# Side-chain preferences at a nanobody interface with Cmr5

A helical aspartate, ringed by lysine, serine and arginine from the binder, was the most distinctive residue of the modelled site on Cmr5, a CRISPR type III-B/RAMP module-associated protein from Thermodesulfobacteriota.

Target sequence: MPNLEQERAAYAWGCVQERDICTTDYVKLSKSAPALVMGNGLMQTLAFFKSKNKDHHNNLNLHIMNWLAQRFLGRQTTDFHQIMNFLHGKDSSVYRLATEETMELLRWIRQFAAAVNDSGE

Starting nanobody (VHH) sequence: QVQLAETGGGLVQPGGARTLSCAASESIASAFRTGWYRQAPGKPRELVAEIKLSDRTRYGDSLKGRFTISRDNAANTVNLQMNNLAPEDTALYYCNALMFAGLPIRRYWGQGTQVTVSS

Predicted complex (target, then binder):
Amino acid sequence: MPNLEQERAAYAWGCVQERDICTTDYVKLSKSAPALVMGNGLMQTLAFFKSKNKDHHNNLNLHIMNWLAQRFLGRQTTDFHQIMNFLHGKDSSVYRLATEETMELLRWIRQFAAAVNDSGE
Amino acid sequence: QVQLAETGGGLVQPGGARTLSCAASESIASAFRTGWYRQAPGKPRELVAEIKLSDRTRYGDSLKGRFTISRDNAANTVNLQMNNLAPEDTALYYCNALMFAGLPIRRYWGQGTQVTVSS
């Protein structure tokens, strides 16, 4: 069985494989996303990406939300309303864990997105 | 596993109209994009129409204006309105969704619905 680090890396690698999802704008957003999460908080970052409603915002948002659904909800996919209801209704320890999972995921996404986009820029 | 089911195909007269509908077993609000492709005998499968989460759409060459894609999140369907049909539109029409339902990201396809435009 792969450990959590291996599962997270494999998920992030899968996220960046589709060229019209992992675009130049997606790569740029993935570089700034960790700072947004740490500075503004997880829920606020997800809401901000949703409000921007550009392809790369929606794509990265869905990647983050689907990972959290897999880790905390036992689901393969989710949508914005379901994940926000989950995050809003949880105590601070669960919210902190979800934030940590997001930060660890974004480390992999940031690195992998940059790597694969070199050939498709 | 994502399951997609197309309905609305059949025989239609030249100049006629038809609406195809695609029902999904997973929320289409969790798909990066959903849409329609078609394949005529002896030809490669080609894009007809595609709609993204932002509601931005893309159409195959020369199909915009005659064909319109829409998404109904409440009904969980993606619909294709086809107008002014001609014999060259005869094809097997497939619904598809690009989504993360396990690794890797995959395009999921329906079994297709036949549209036949009689000469």

All structures and binding outcomes described here were computed rather than measured. Numbering is sequential along each chain and follows no antibody scheme.

In the starting complex, that aspartate, Asp55, met Lys52, Ser54 and Arg56 of the binder's second binding loop, CDR2. Phe32 of CDR1 lay against target Ile21, Asn59, Leu62 and His63, while CDR3 covered the helix bearing target Tyr11, Gly14 and Cys15. Each candidate added one substitution to the best design so far.

## CDR1 and CDR3 around the target's loops and helices

With A29N in CDR1, the binder was expected to bind far more tightly. Ala29 had rested against target Asp79, whereas Asn29 only grazed Leu62, Thr78 and Asp79. Binder Ser27 gained contact with Asp79, and Leu98 lost target Glu18. The asparagine may have helped CDR1 settle along this polar loop, although its own contacts did not explain so large a gain. A29N was carried forward.

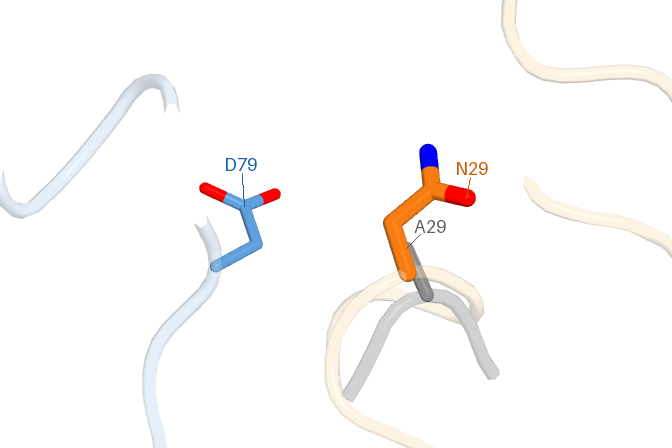
A29N beside target Asp79, with the old side chain in gray, the new one in orange and the target residue in blue. Only one of the repeated predictions is pictured each time, with dashes for its possible hydrogen bonds; a bond that most other predictions lack is treated as absent in the text.

The G102N variant in CDR3, modelled with the target, seemed no different as a binder. Glycine and asparagine both made only marginal contact with target Gln76, so the added amide apparently found no useful partner. Gly102 was retained.

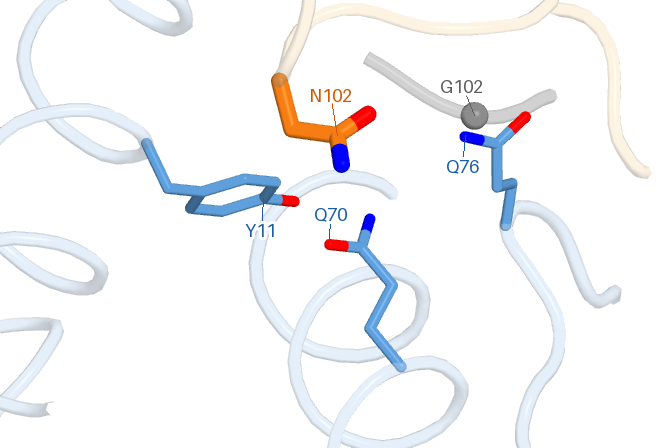
G102N near target Tyr11, Gln70 and Gln76, with the old binder laid onto the new pose.

Against S30K in CDR1, the best design so far was predicted to remain much the better binder. Ser30 had lain against target Thr77, but the lysine candidate could not be placed reliably. A long cationic side chain may fit poorly beside this loop, though no contacts were available to confirm it. Ser30 stayed.

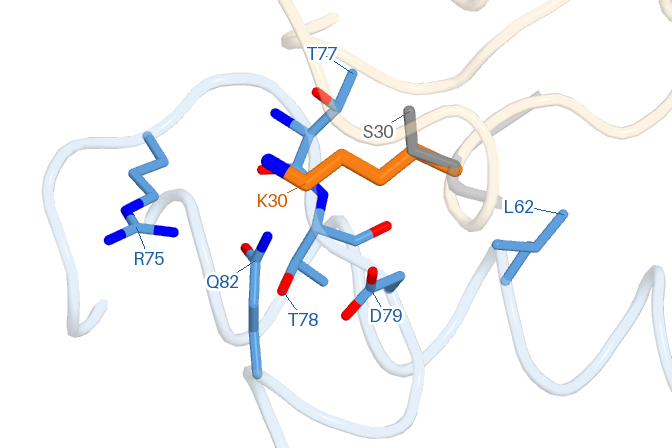
S30K laid onto the earlier design's pose, near target Leu62, Arg75, Thr77, Thr78 and Asp79.

With I105H in CDR3, the binder was expected to bind more tightly. Ile105 had contacted target Glu18; histidine kept that contact, added Cys15 and hydrogen-bonded to His63. Binder Arg107 also formed a salt bridge with Glu18, and Leu98 met target Ile21. An imidazole ring can both fill space and hydrogen-bond, which probably suited this partly polar surface. I105H was carried forward.

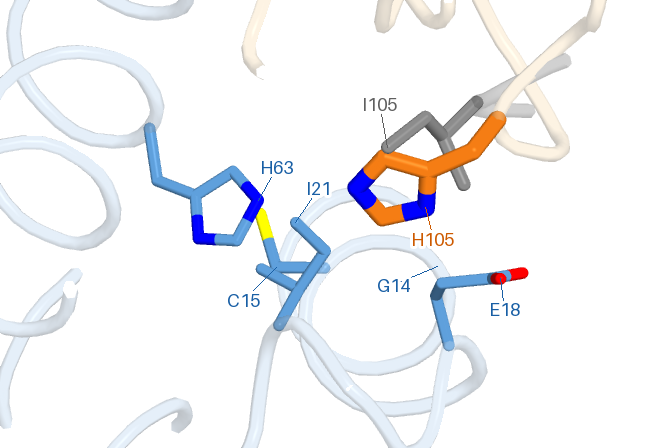
I105H among target Gly14, Cys15, Glu18, Ile21 and His63.

## CDR2 and the Asp55 helix

Once L53F was made in CDR2, the computed grip was far looser than that of the best design so far. Phenylalanine preserved leucine's contacts with target Asn58 and Leu62 and reached Lys50, while binder Arg56 gained a hydrogen bond to the target Asn53 backbone. However, binder Glu26, Ser27 and Arg33 parted from target Arg75, Asp79 and Glu18, respectively. The larger ring may have shifted the binder at the expense of CDR1, and it was not kept.

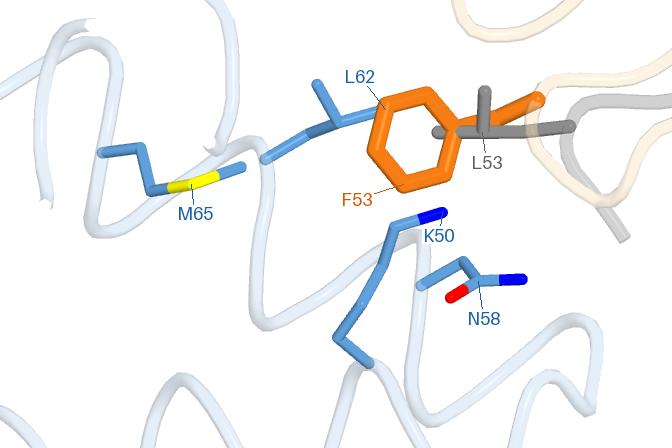
L53F beside target Lys50, Asn58, Leu62 and Met65.

In the modelled complex, L53H was a strongly affinity-reducing change. Histidine held target Leu62 but gave up Asn58, and binder Glu26 and Ser27 again lost contacts with Arg75 and Asp79. A flat, polar ring apparently could not reproduce the fit of leucine, which was retained.

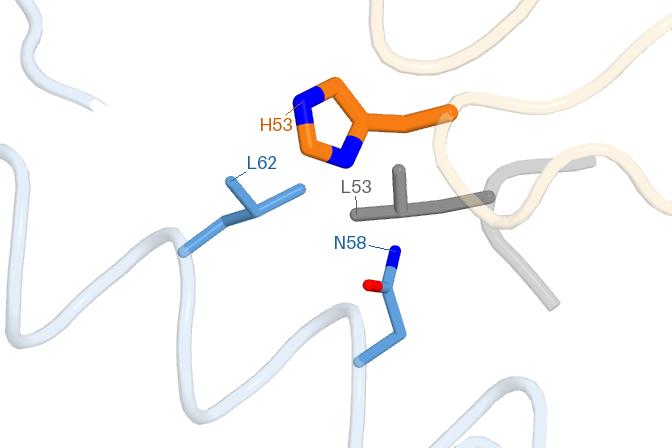
L53H beside target Asn58 and Leu62.

With L53D engineered into the binder, the target was predicted to find it a far looser partner. No dependable arrangement of the complex emerged. Aspartate is short and costly to withdraw from water, so it was plausibly a poor replacement for leucine against target Asn58 and Leu62. The candidate was discarded.

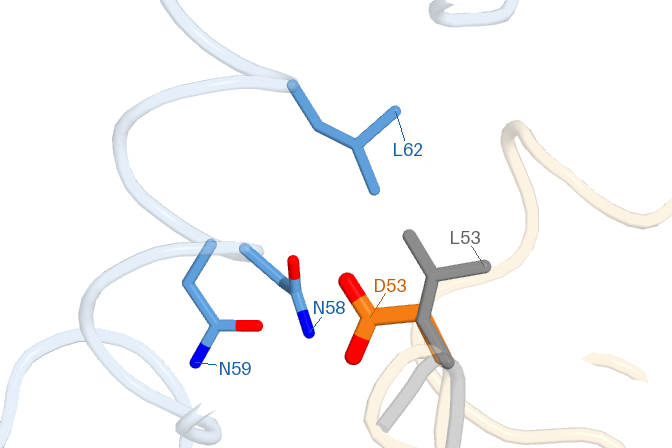
L53D laid onto the earlier design's pose, near target Asn58, Asn59 and Leu62.

The K52E variant in CDR2 seemed a much weaker binder when modelled. Lys52 had formed a salt bridge with target Asp55, whereas the candidate's position on the target was uncertain. Reversing the charge would be expected to turn that attraction into repulsion. Lys52 was kept.

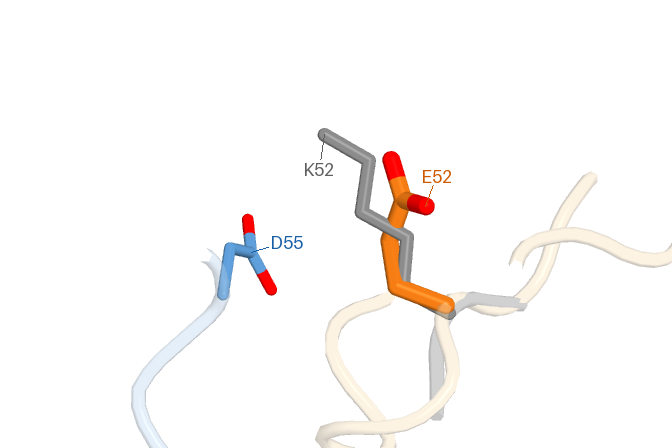
K52E laid onto the earlier design's pose, near target Asp55.

## Gln76 and the surface around Leu62

With G102E in CDR3, the best design so far was roughly matched in predicted binding. In that design, the Gly102 backbone hydrogen-bonded to target Gln76; glutamate merely brushed it, and the salt bridge from binder Arg33 to target Glu18 disappeared. Neither interaction appeared decisive here. The substitution was not adopted.

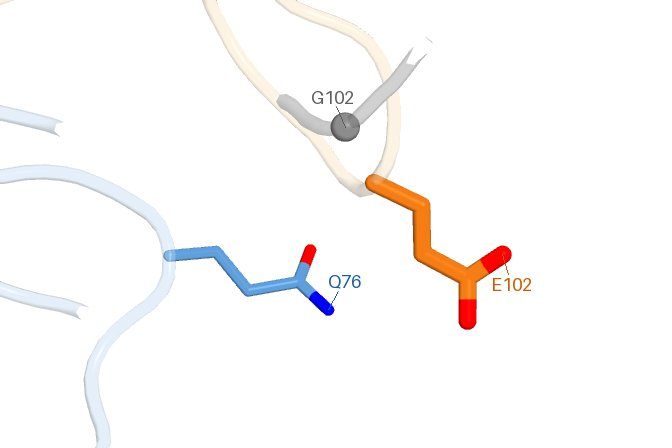
G102E beside target Gln76.

With F32L in CDR1, the binder was expected to bind far less tightly. Leucine still met target Ile21, Asn59 and Leu62 but lost His63, while binder Phe100 gained Leu62 and His63. Binder Glu50 came close to the like-charged target Asp20, and the CDR1 links to Arg75 and Asp79 were lost. The smaller side chain may have allowed an unfavorable rearrangement. Phe32 remained.

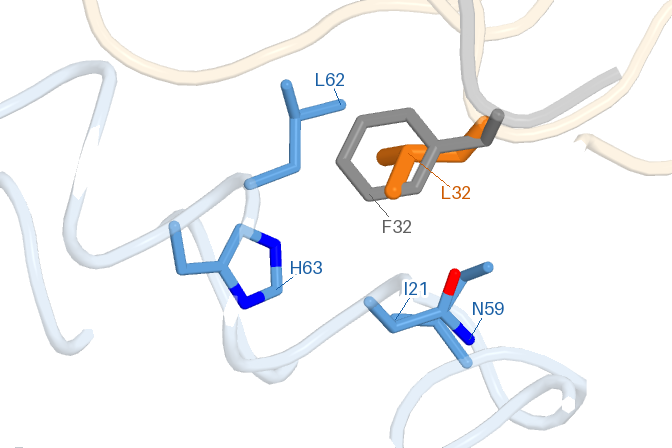
F32L among target Ile21, Asn59, Leu62 and His63.

Once L53R was made, the binder was predicted to grip much more loosely. Arginine retained target Leu62 but not Asn58, and binder Glu26 and Ser27 disengaged from Arg75 and Asp79. Taken with the aromatic and acidic replacements, this suggested that position 53 depended on both the shape and the nonpolar character of leucine. Leu53 stayed.

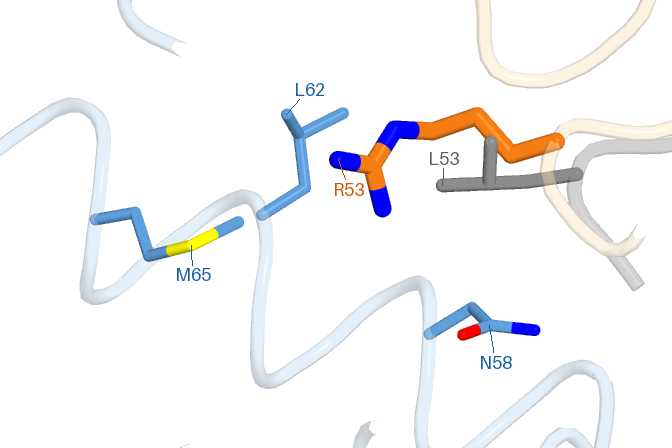
L53R beside target Asn58, Leu62 and Met65.

S30D was computed to reduce affinity sharply. Ser30 had lightly contacted target Leu62, Thr77, Thr78 and Asp79; aspartate lost Thr77, and the neighboring CDR1 links to Arg75 and Asp79 broke. Repulsion from Asp79 was plausible, but because lysine also fared badly, a need for a small, neutral residue fitted better. Serine was retained.

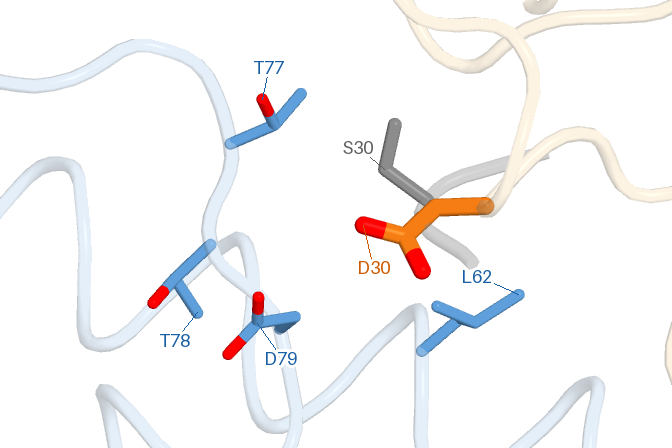
S30D near target Leu62, Thr77, Thr78 and Asp79.

Introducing S54A in CDR2 gave the target a far looser predicted partner. Ser54 had hydrogen-bonded to target Asp55 and made a backbone hydrogen bond with Asn53, whereas alanine only skimmed Asn53 and Asn58. Binder Arg56 gained contacts with target Asn53 and Lys54, but CDR1 lost its links to Arg75 and Asp79. The hydroxyl probably helped position CDR2, and Ser54 was kept.

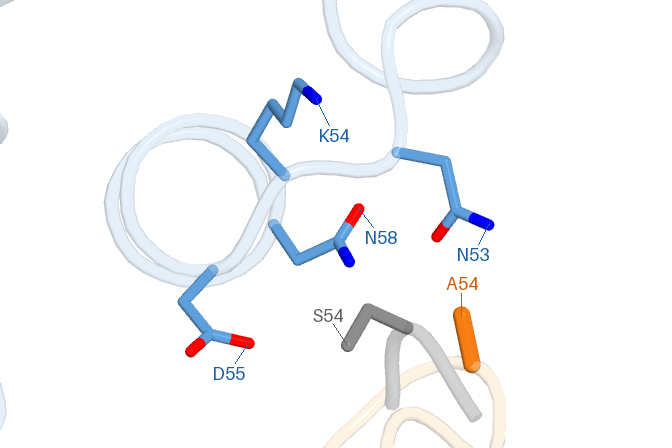
S54A near target Asn53, Lys54, Asp55 and Asn58.

The modelled F32D variant seemed a weaker binder. Aspartate lost target Ile21 and His63 and scarcely reached Asn59 and Leu62. Binder Arg33 and Arg107 lost their salt bridges to target Glu18, and Leu98 left Ile21. Removing the ring probably left this partly nonpolar patch poorly covered, although the contacts did not explain why aspartate cost less than leucine. The candidate was set aside.

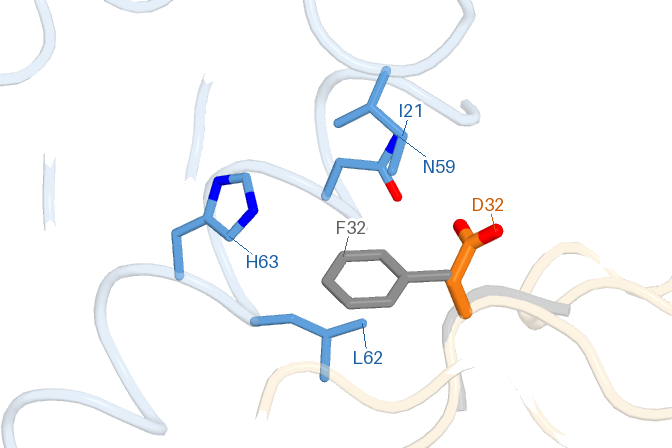
F32D among target Ile21, Asn59, Leu62 and His63.

## Positions facing the Gln76 to Asp79 loop

With A101G in CDR3, the best design so far was outperformed in predicted binding. Ala101 had only grazed target Gln76 and Thr77, and glycine grazed Gln76 alone. Elsewhere, binder Pro104 settled against target Tyr11 and Gly14, and Ser30 hydrogen-bonded to the Thr78 backbone. Binder Arg33, Leu98 and Leu103 lost target Glu18, Ile21 and Ala10, respectively. Glycine's backbone freedom may have let CDR3 seat more favorably. A101G was carried forward.

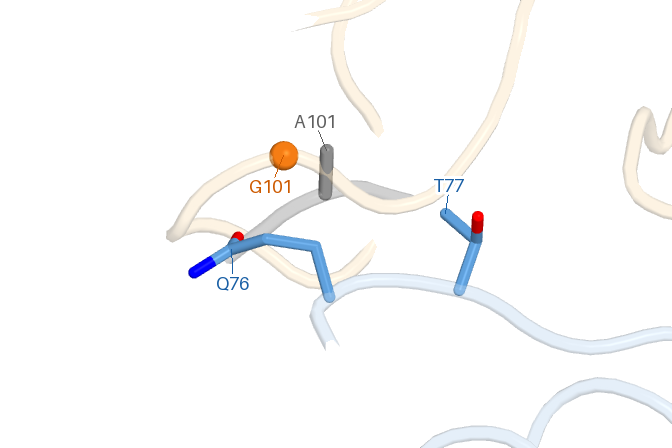
A101G beside target Gln76 and Thr77.

With N29M in CDR1, the binder was expected to bind about as tightly. Like asparagine, methionine made only glancing contact with target Leu62 and Asp79, and it also brushed Lys50. The earlier gain at this position therefore seemed not to require an amide. Asn29 was retained.

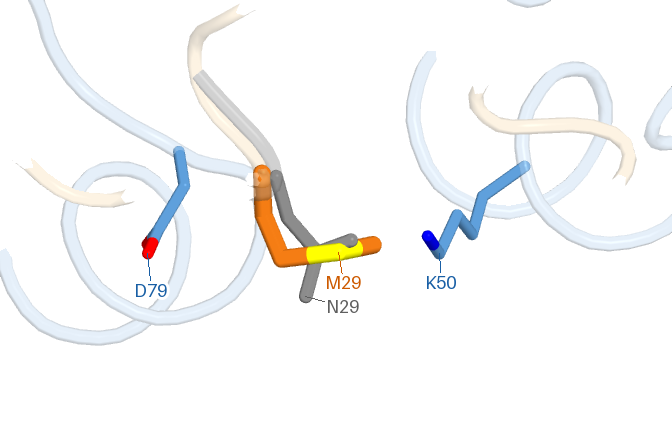
N29M near target Lys50 and Asp79.

Once G102R was made, the modelled grip was looser than that of the best design so far. Arginine kept glycine's faint contact with target Gln76 and added an equally faint one with Tyr11. These contacts did not explain the decline, though length or positive charge may have mattered, since asparagine and glutamate had been tolerated in earlier backgrounds. Gly102 stayed.

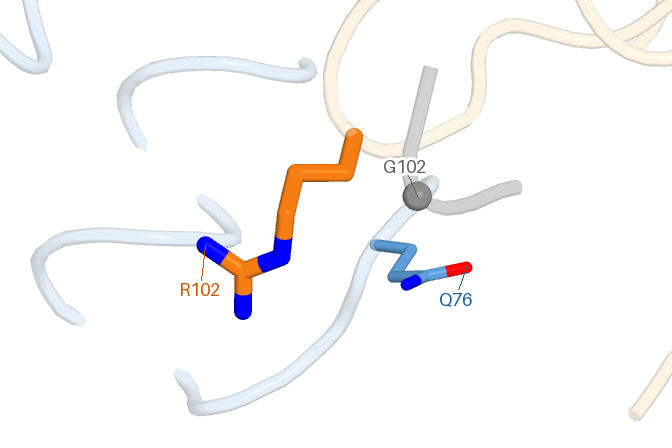
G102R beside target Gln76.

In the computed complex, G101N was an essentially affinity-neutral change. Where glycine had hardly met target Gln76, asparagine lay against it, hydrogen-bonded to it and made a backbone hydrogen bond with Gln70. Meanwhile, binder Phe100 exchanged target Asn66 and Gln76 for Gly14, Cys15 and His63, and Pro104 lost Tyr11. The rearrangement may have offset the new bonds. Gly101 was kept.

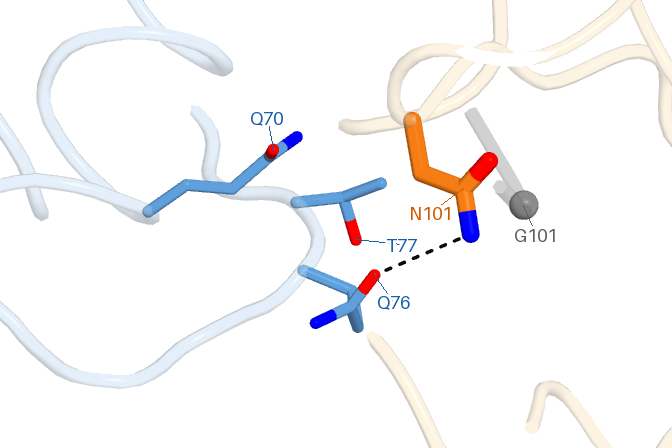
G101N near target Gln70, Gln76 and Thr77, with the old binder laid onto the new pose.

## The interface as a whole

The best design overall carried A29N/I105H/A101G. It was predicted to bind far more tightly than the starting nanobody, through a confidently modelled interface.

Final sequence: QVQLAETGGGLVQPGGARTLSCAASESINSAFRTGWYRQAPGKPRELVAEIKLSDRTRYGDSLKGRFTISRDNAANTVNLQMNNLAPEDTALYYCNALMFGGLPHRRYWGQGTQVTVSS

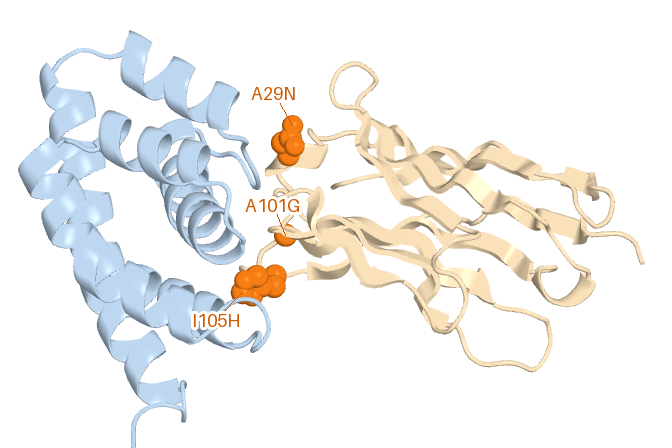
The final complex, with the target in pale blue, the binder in pale orange and the A29N/I105H/A101G positions as orange spheres.

The predictions favored a binder with an aromatic Phe32 against target Ile21, Asn59, Leu62 and His63, and an aliphatic Leu53 against Asn58 and Leu62. At target Asp55, they favored a positive charge at binder position 52 and a hydroxyl at 54. In CDR3, histidine was preferred to isoleucine at 105, where it could hydrogen-bond to target His63. Asparagine or methionine served at binder position 29, and glycine or asparagine at 101, with alanine less favorable at both.

Binder Glu26, Arg33, Arg56 and Arg107 supplied salt bridges to target Arg75, Asp20, Asp55 and Glu18, respectively, and binder Phe100 and Pro104 covered Tyr11, but none of these positions was varied. The predictions argued against charged residues at binder position 30, an acid at 52, leucine or aspartate at 32, rings or charges at 53, alanine at 54 and arginine at 102. Many of the largest predicted losses also detached binder Glu26 and Ser27 from target Arg75 and Asp79, so the favored side chains were those that fitted locally while leaving CDR1 seated on that loop.